Our target was a bacterial lipoyl-binding domain-containing protein: MATEVLLPKLGFSMVEGELAEWLVADGATVEAGAPLFTMESDKSTNEIESPASGTLRILINAGETHPVGTVLGVIG

We started from this antibody Fv, its heavy chain (HC) and light chain (LC) each numbered sequentially: VH: EVQLVQSGAEVKKPGASVKVSCKASGYTSTSYAFYWVRQAPGQGLEWIGEIAPADGTANFNEKFKSRATLTVDTSTSTAYLELSSLRSEDTAVYYCARLIGQGYWGQGTLVTVSS VL: DIQMTQSPSSLSASVGDRVTITCKASQNIKKVLAWFQQKPGKAPKGLIRSASLLQSGVPSRFSGSGSGTDFTLTISSLQPEDFATYYCQQAFGFTITFGQGTKVEIK

Here is the predicted structure of the unmutated complex.
């Protein structure tokens, strides 16, 4: 079963965030709860954990700002 | 200037094998999987498989799993597709791609299988 | 496997026409759908990712919409360079699959 990797809402008034860096390479495996990517919002950098175990397919390159809820990748 | 440069055209007989190379440049190739897709003459696109240089994970379309081998030489940033037991229906242009084809495709390699 | 069905298989249009191409998935693929353009003798070129996100360098006359099973690519005002074959692709399932293509021809 595939799981979407979404850009999360980290604050009450947050509407967008920057996908700063993927911590897992495209096509590599990852375990649920492991660090998956970093996100920058307002002067803080947050590590976001993988929502599932499986193989990562990256859809969105790091380095750009996107709305909360943007599908960044898929874990299958 | 991301580039994926593939090896040249090949002519093969049925039952032979072919090995197509795809050299990546302009980006950190170990961070991205190589995707392989083919297109038979006048037909649509068909995914063959993918390989992640970071840990060597390879995933295959079940149709090709018994005949396809994917490898990567990280020292040269080059991926390889080997397809064995060739048949005439394997005649196609073979492409490598990055990010599931988000604008980064190799130029294609024509493989012709004829008796 | 998730099957992708495009409609129409081909169409004829004039420069300046609004063109709509649809793609239907056999299962819910959320928004994990991309659109590609291919001209004869060339590799495909990415247009749209994640159903609606325009690739860098792609003209704004291209747009994508949809989620779940029904997706649409729209060209708001067709240009001479837009005569090509268009493919949708899903990457939600394990097996990546493409639609059969829609050829856009000069009327």
């Amino acid at each position: 079963m595939a799981t979407e990797v979404l850009l999360p809402k980290l604050g009450f008034s947050m509407v967008e965030g920057e996908l700063a860096e993927w911590l897992v390479a495209d096509g590599a495996t990852v375990e649920a709860g492991a660090p998956l990517f970093t996100m920058e919002s307002d002067k803080s950098t947050n590590e976001i954990e993988s929502p599932a175990s499986g193989t990562l397919r990256i859809l969105i390159n790091a380095g750009e700002t996107h709305p909360v809820g943007t599908v960044l990748g898929v874990i299958g | 200037e991301v580039q994926l440069v593939q090896s040249g055209a090949e002519v093969k007989k049925p039952g032979a094998s072919v090995k197509v190379s795809c050299k990546a440049s302009g980006y950190t190739s170990t961070s991205y999987a190589f995707y392989w897709v083919r297109q038979a003459p006048g037909q649509g696109l068909e995914w063959i498989g993918e390989i992640a240089p970071a840990d060597g994970t390879a995933n295959f379309n079940e149709k090709f799993k018994s005949r396809a081998t994917l490898t990567v030489d990280t020292s040269t940033s080059t991926a390889y597709l080997e397809l064995s037991s060739l048949r005439s229906e394997d005649t196609a242009v073979y492409y490598c791609a990055r990010l599931i084809g988000q604008g980064y495709w190799g130029q294609g390699t024509l493989v012709t299988v004829s008796s | 496997d998730i099957q992708m069905t495009q409609s129409p298989s081909s169409l004829s249009a004039s420069v300046g026409d609004r063109v709509t191409i649809t793609c239907k998935a056999s299962q819910n693929i959320k928004k994990v759908l991309a659109w590609f353009q291919q001209k004869p003798g060339k590799a495909p070129k990415g247009l749209i990712r994640s159903a609606s996100l325009l690739q860098s360098g792609v003209p704004s006359r291209f747009s994508g919409s949809g989620s779940g099973t029904d997706f649409t690519l729209t060209i708001s005002s067709l240009q001479p360079e837009d005569f090509a074959t268009y493919y949708c692709q899903q990457a939600f399932g394990f097996t990546i699959t493409f639609g059969q293509g829609t050829k856009v021809e000069i009327k």

Every structure and binding effect here was computed, and none was measured.

## Variant 1: HC L99G

We began with HC L99G, which removed a CDR-H3 side chain resting on target I58. In this binder, the edit was predicted to leave binding about the same. Glycine made no lasting contact, but HC Y32 now lay against target I58, perhaps compensating. The starting sequence remained our working design.

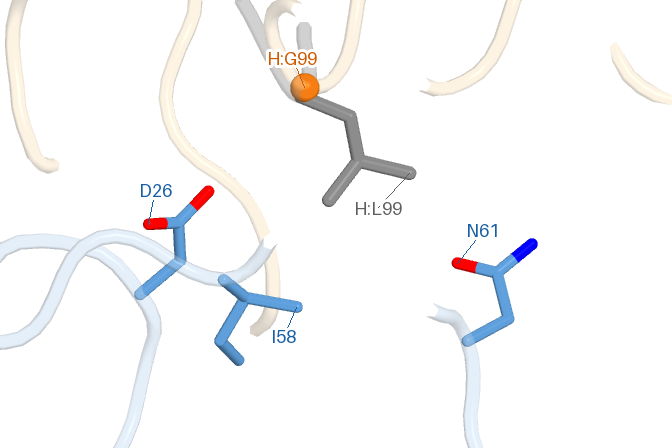
HC L99G beside target D26, I58 and N61, with the old side chain gray, the new one orange and target residues blue. In every panel, a dashed line is a polar contact in that particular model; some don't hold up in repeat predictions, and the text doesn't count them.

## Variant 2: LC L53I

Next, LC L53I reshaped a CDR-L2 leucine that grazed target I60 and T70. With this edit applied, binding was expected to go up. Isoleucine kept those light contacts and also brushed target H66, so its earlier branch may have fitted this patch better. It entered the working design.

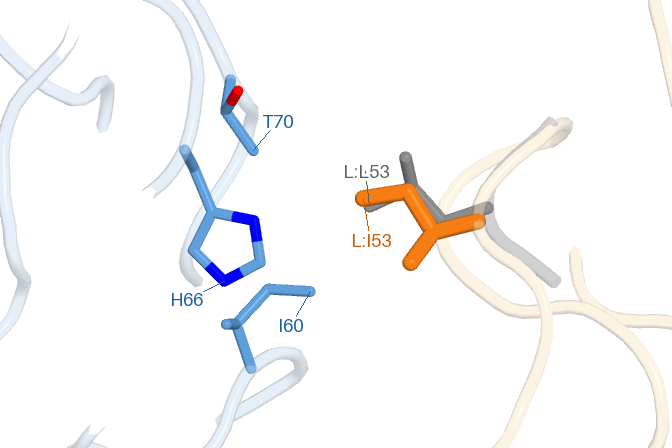
LC L53I near target I60, H66 and T70.

## Variant 3: HC Y32S + LC R49S

Here two large residues became serines. HC Y32, in CDR-H1, had leaned on target D26, while framework residue LC R49 lay against target I60 and formed a salt bridge with target E64. Predicted binding after the pair: improved.

The serines only skimmed the target, and HC S31 and A33 each lost a hydrogen bond to target D26. However, LC S50 settled onto target V71, and LC I53 onto target I60 and T70. Removing bulk may have let CDR-L2 approach, though we could not credit either edit alone. Both were carried forward.

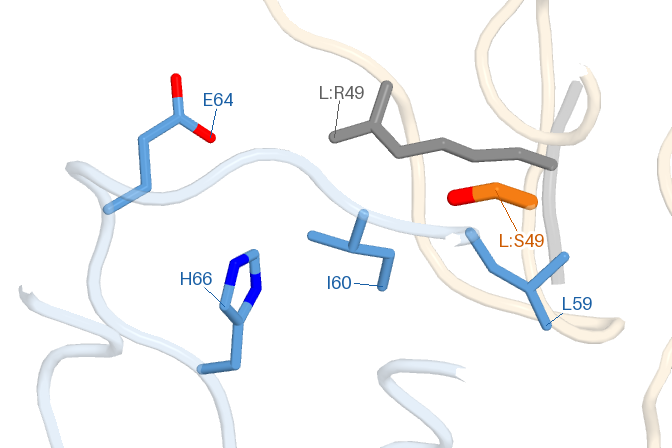
LC R49S near target L59, I60, E64 and H66.

## Variant 4: HC L99R

HC L99R put a positive charge where leucine now contacted target I58 and N61. In this binder, it sharply reduced predicted binding. Arginine held onto target N61 but not I58, and the CDR-H1 contacts with target D26 were rearranged. Since glycine had been tolerated earlier, the trouble was probably added charge and length more than the missing leucine. Leucine stayed.

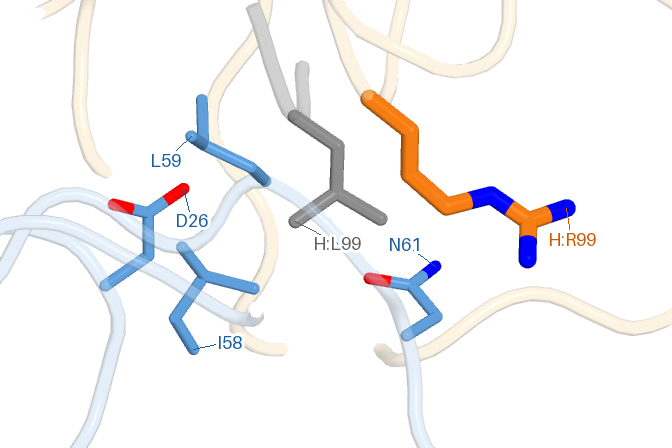
HC L99R among target D26, I58, L59 and N61.

## Variant 5: LC I96P

In CDR-L3, LC I96P replaced an isoleucine lying against target R57. With proline in place, binding was expected to go down. Proline still touched target R57, joined by HC I100, but HC Y35 no longer pressed against target D26. The rigid ring may have altered the loop and, through it, the seating of the heavy chain. The working design kept isoleucine.

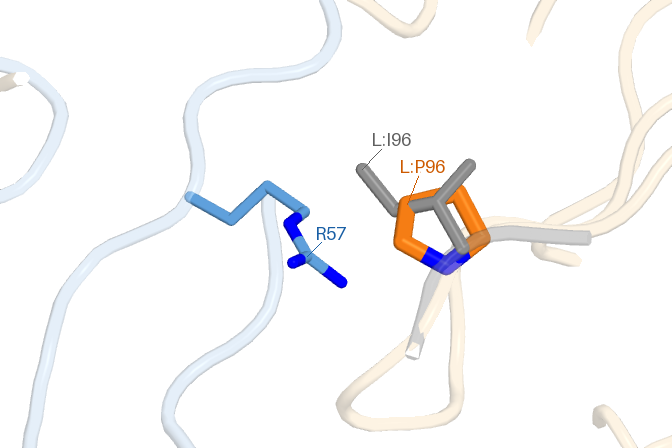
LC I96P beside target R57.

## Variant 6: LC F92Y

LC F92Y added a hydroxyl to a CDR-L3 ring resting on target A2. Computed binding after the edit: essentially unchanged. Tyrosine kept that contact and hydrogen-bonded to the backbone of target A2, while HC Y35 lost its packing against target D26. The new bond may merely have replaced one to water. The edit was not kept.

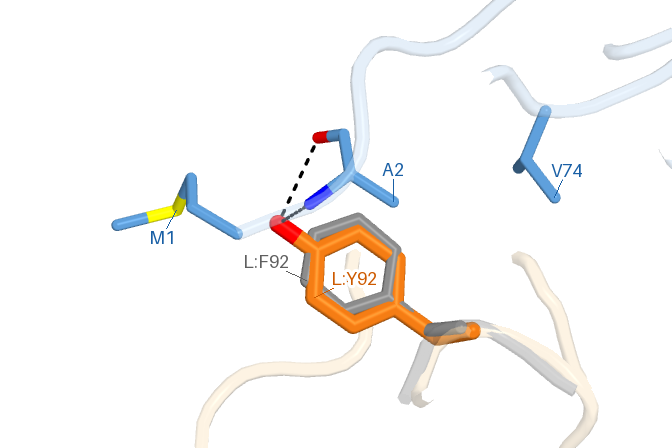
LC F92Y near target M1, A2 and V74.

## Variant 7: HC S32R

HC S32R placed a long, charged side chain where serine just reached target D26. In this binder, that greatly reduced modelled binding. Arginine hydrogen-bonded to target N61, but HC A33 traded its backbone-to-backbone bond with target D26 for a different hydrogen bond to that residue. Bulk or charge here probably disturbed the fit of CDR-H1. Serine stayed.

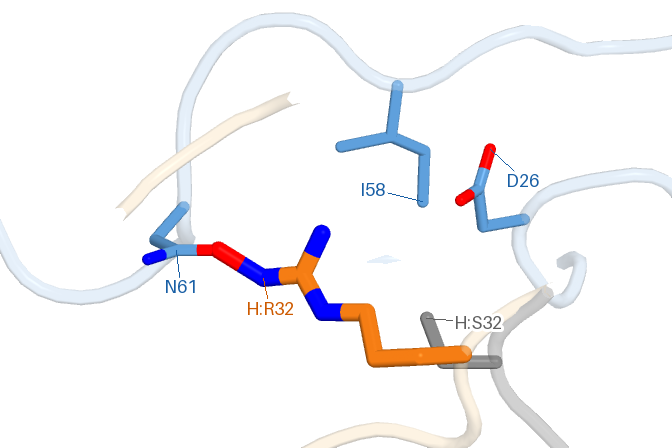
HC S32R near target D26, I58 and N61.

## Variant 8: HC Y35T + LC K30R

This pair changed HC Y35, which hydrogen-bonded to target D26 and packed against it, and LC K30, which touched target E4 from CDR-L1. With both applied, predicted binding went down.

Arginine still met target E4, but threonine had no stable partner. The binder shifted, losing the packing of HC A33 on target D26 and HC L99 on target I58. Losing tyrosine's reach was a plausible cause, though the edits were not separated. Neither was kept.

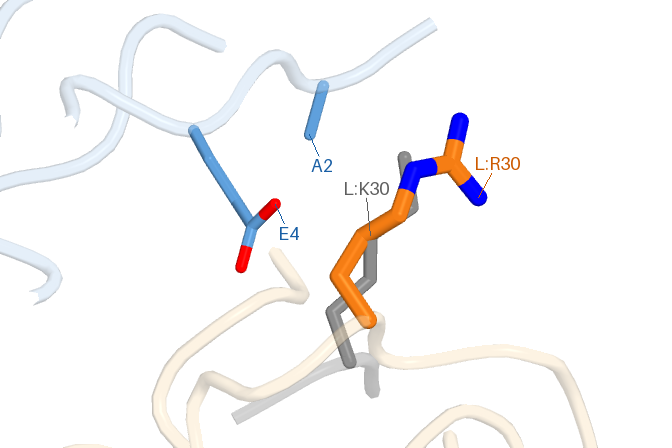
LC K30R beside target A2 and E4.

## Variant 9: HC Y35Q + LC A91E

Now glutamine replaced that same tyrosine at target D26, and glutamate replaced LC A91, whose CDR-L3 backbone hydrogen-bonded to target R57. Predicted binding after these edits: greatly reduced. The binder could not be placed reliably, so we had no trustworthy contacts to explain the result. The working design stood.

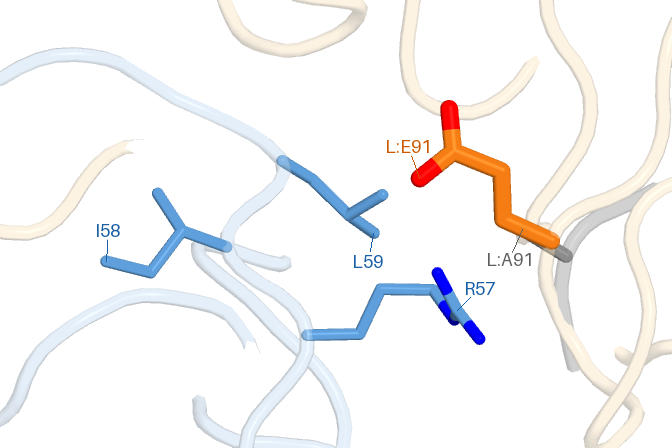
LC A91E with target R57, I58 and L59.

## Variant 10: LC V32I

LC V32I added one carbon to a CDR-L1 valine nestled against target L59 and V74. In this binder, the edit lowered computed binding. Isoleucine touched the same residues, so the contacts offered no explanation, although the space may simply have been snug already. Valine stayed.

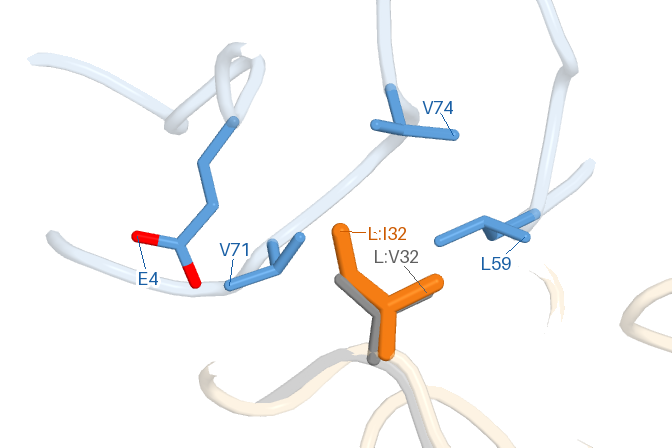
LC V32I among target E4, L59, V71 and V74.

## Variant 11: LC F92I

LC F92I exchanged the aromatic ring on target A2 for a smaller, branched side chain. Once it was applied, predicted binding went up. Isoleucine lay against both target M1 and A2, and LC K30 gained a salt bridge with target E4. A compact hydrophobic group apparently suited the start of the target chain better than either ring. It joined the working design.

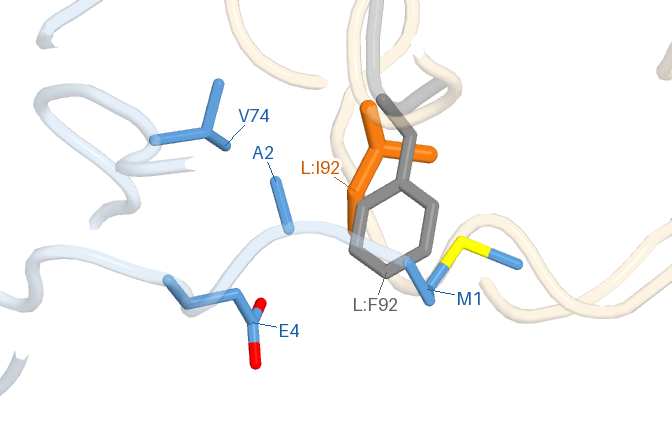
LC F92I near target M1, A2, E4 and V74.

## Variant 12: HC A52I

In CDR-H2, HC A52I enlarged an alanine sitting against target G27. Modelled binding after the edit: reduced. Isoleucine still touched that glycine, but the binder moved, and target D26 lost its hydrogen bond from HC Y35 and its backbone pairing with HC A33. There was probably little room against this target backbone. Alanine stayed.

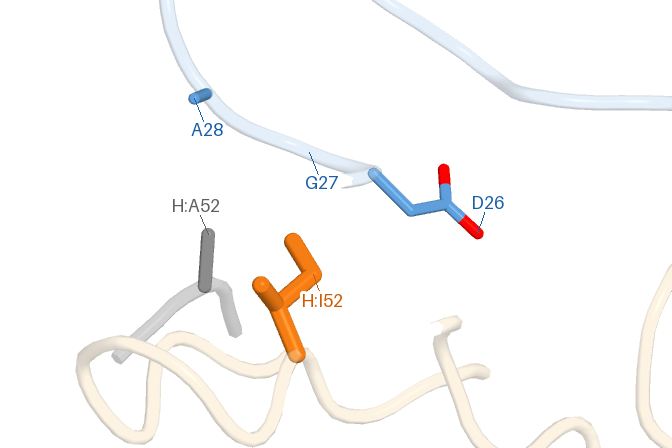
HC A52I beside target D26, G27 and A28.

## Variant 13: HC G101S + LC Q55N

These edits changed a CDR-H3 glycine that brushed target I58 and L59, and a CDR-L2 glutamine with no consistent target contact. In this binder, the pair boosted predicted binding.

HC S101 now rested on target L59, while LC N55 still had no regular partner. HC Q102 lost packing against target N61, as did LC S49 against target I60. Serine may have filled a small gap, but an indirect effect of asparagine remained possible. Both were carried forward.

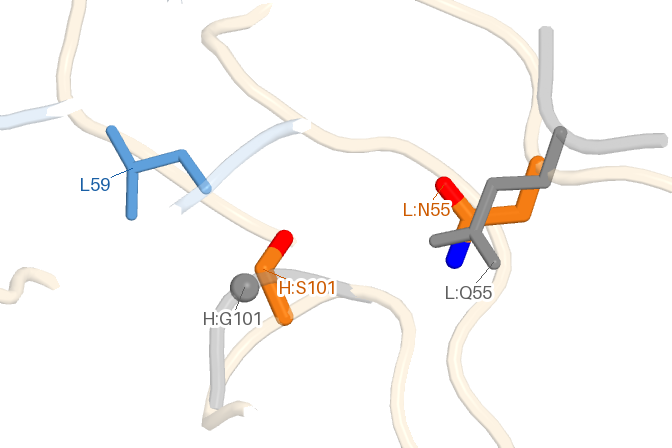
HC G101S + LC Q55N, shown with target L59.

## Variant 14: HC Y35V

HC Y35V changed only the tyrosine that packed against target D26 and hydrogen-bonded to it. With valine there, binding was expected to fall steeply. Valine made no lasting target contact, presumably because it lacked both the reach and the hydroxyl. That suggested losing tyrosine had also hurt the earlier paired variants. Tyrosine stayed.

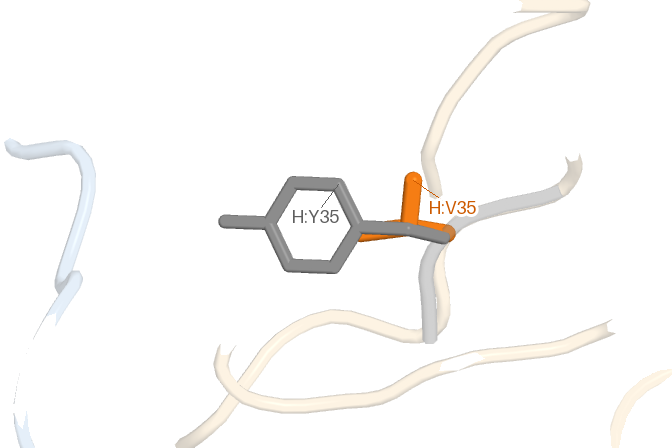
HC Y35V, with the old binder overlaid on the new pose and no target residue near enough to draw.

## Variant 15: LC S49G + LC A91M

Before these edits, LC S49 lightly touched target L59 and I60, and LC A91 bonded to target R57 through its backbone. Predicted binding afterward: reduced.

Glycine only grazed target I60. Methionine kept the backbone bond and added packing against target R57 and L59, and HC S101 gained a hydrogen bond to the backbone of target L59. Those gains did not explain the decline, which might have reflected crowding or a looser framework. Neither edit was kept.

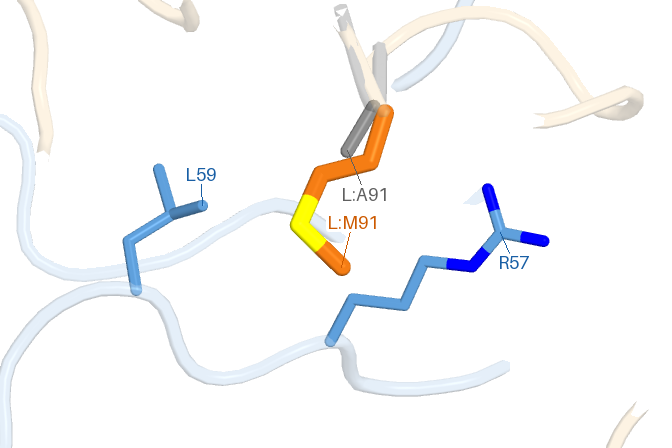
LC A91M beside target R57 and L59.

## Variant 16: HC D55R

HC D55R reversed the charge of a CDR-H2 aspartate that lay on target A28 and hydrogen-bonded to both the backbone and side chain of target T29. In this binder, it weakened computed binding. Arginine retained only the contact with target A28, and HC A33 and Y35 lost bonds to target D26. A short hydrogen-bond acceptor seemed to suit this spot, a role arginine could not fill. Aspartate stayed.

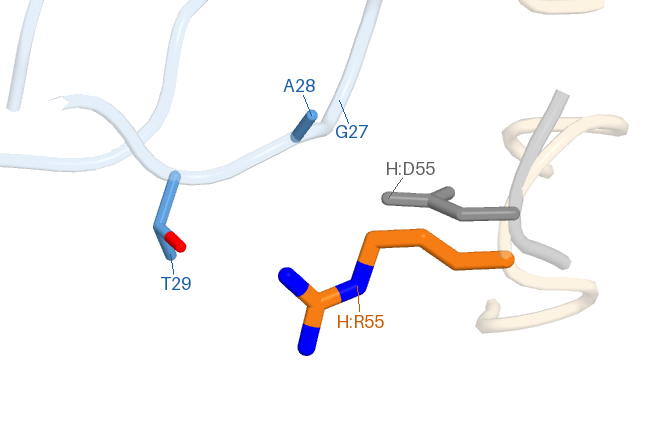
HC D55R near target G27, A28 and T29, with the old binder overlaid on the new pose.

## Variant 17: HC S32Y + LC I92Y

Tyrosines replaced HC S32, which skimmed target D26, and LC I92, which lay against target M1 and A2 and paired with the latter's backbone. With both applied, predicted binding went far down.

HC Y32 only brushed target D26 and N61, while LC Y92 turned to target E4, packing and hydrogen-bonding there. Despite some gains elsewhere, HC Y35 and L99 lost packing on target D26, and HC L99 also left target I58. The added bulk may have unseated the binder, though neither ring could be blamed alone. Both were dropped.

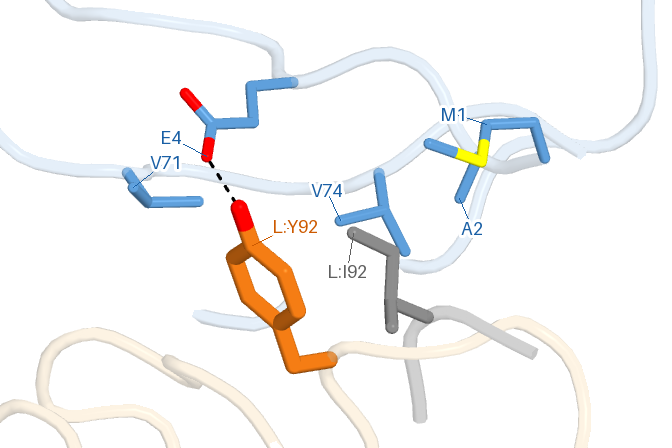
LC I92Y among target M1, A2, E4, V71 and V74.

## What the target wanted

The best design carried HC Y32S + HC G101S + LC R49S + LC L53I + LC Q55N + LC F92I. Its interface was modelled with confidence, and it was predicted to bind far better than the start: VH: EVQLVQSGAEVKKPGASVKVSCKASGYTSTSSAFYWVRQAPGQGLEWIGEIAPADGTANFNEKFKSRATLTVDTSTSTAYLELSSLRSEDTAVYYCARLISQGYWGQGTLVTVSS VL: DIQMTQSPSSLSASVGDRVTITCKASQNIKKVLAWFQQKPGKAPKGLISSASILNSGVPSRFSGSGSGTDFTLTISSLQPEDFATYYCQQAIGFTITFGQGTKVEIK

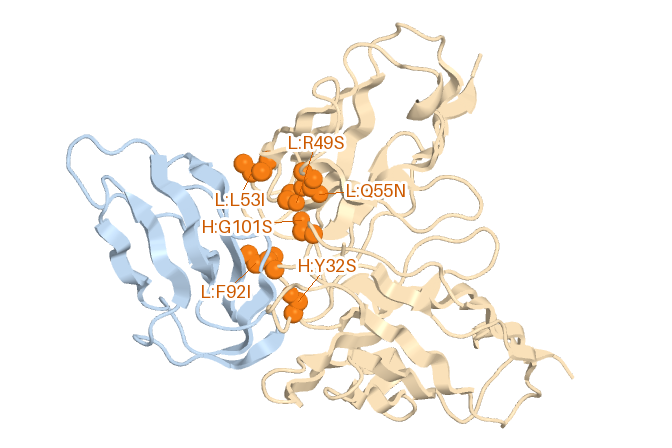
The final complex, with the target pale blue, the binder pale orange and side chains differing from the start as orange spheres.

So what did the predictions favor? Along target D26 to T29, they favored tyrosine at HC 35, backbone pairing from HC A33, a small residue at HC 52 and aspartate at HC 55. Target R57 was held by a salt bridge from HC E50, the backbones of LC A91, G93 and F94, and packing from LC I96, where proline fared worse.

Around those polar anchors, they favored compact side chains: LC V32 on target L59 and V74, LC I53 on target I60 and T70, and LC I92 on target M1 and A2, with LC K30 pairing with target E4. Serines at HC 32, HC 101 and LC 49 were favored too, though each arrived in a paired edit.

The predictions argued against replacing HC Y35, putting arginine at HC 32, 55 or 99, and enlarging HC A52 or LC V32. A new contact offered little if the surrounding fit was disturbed.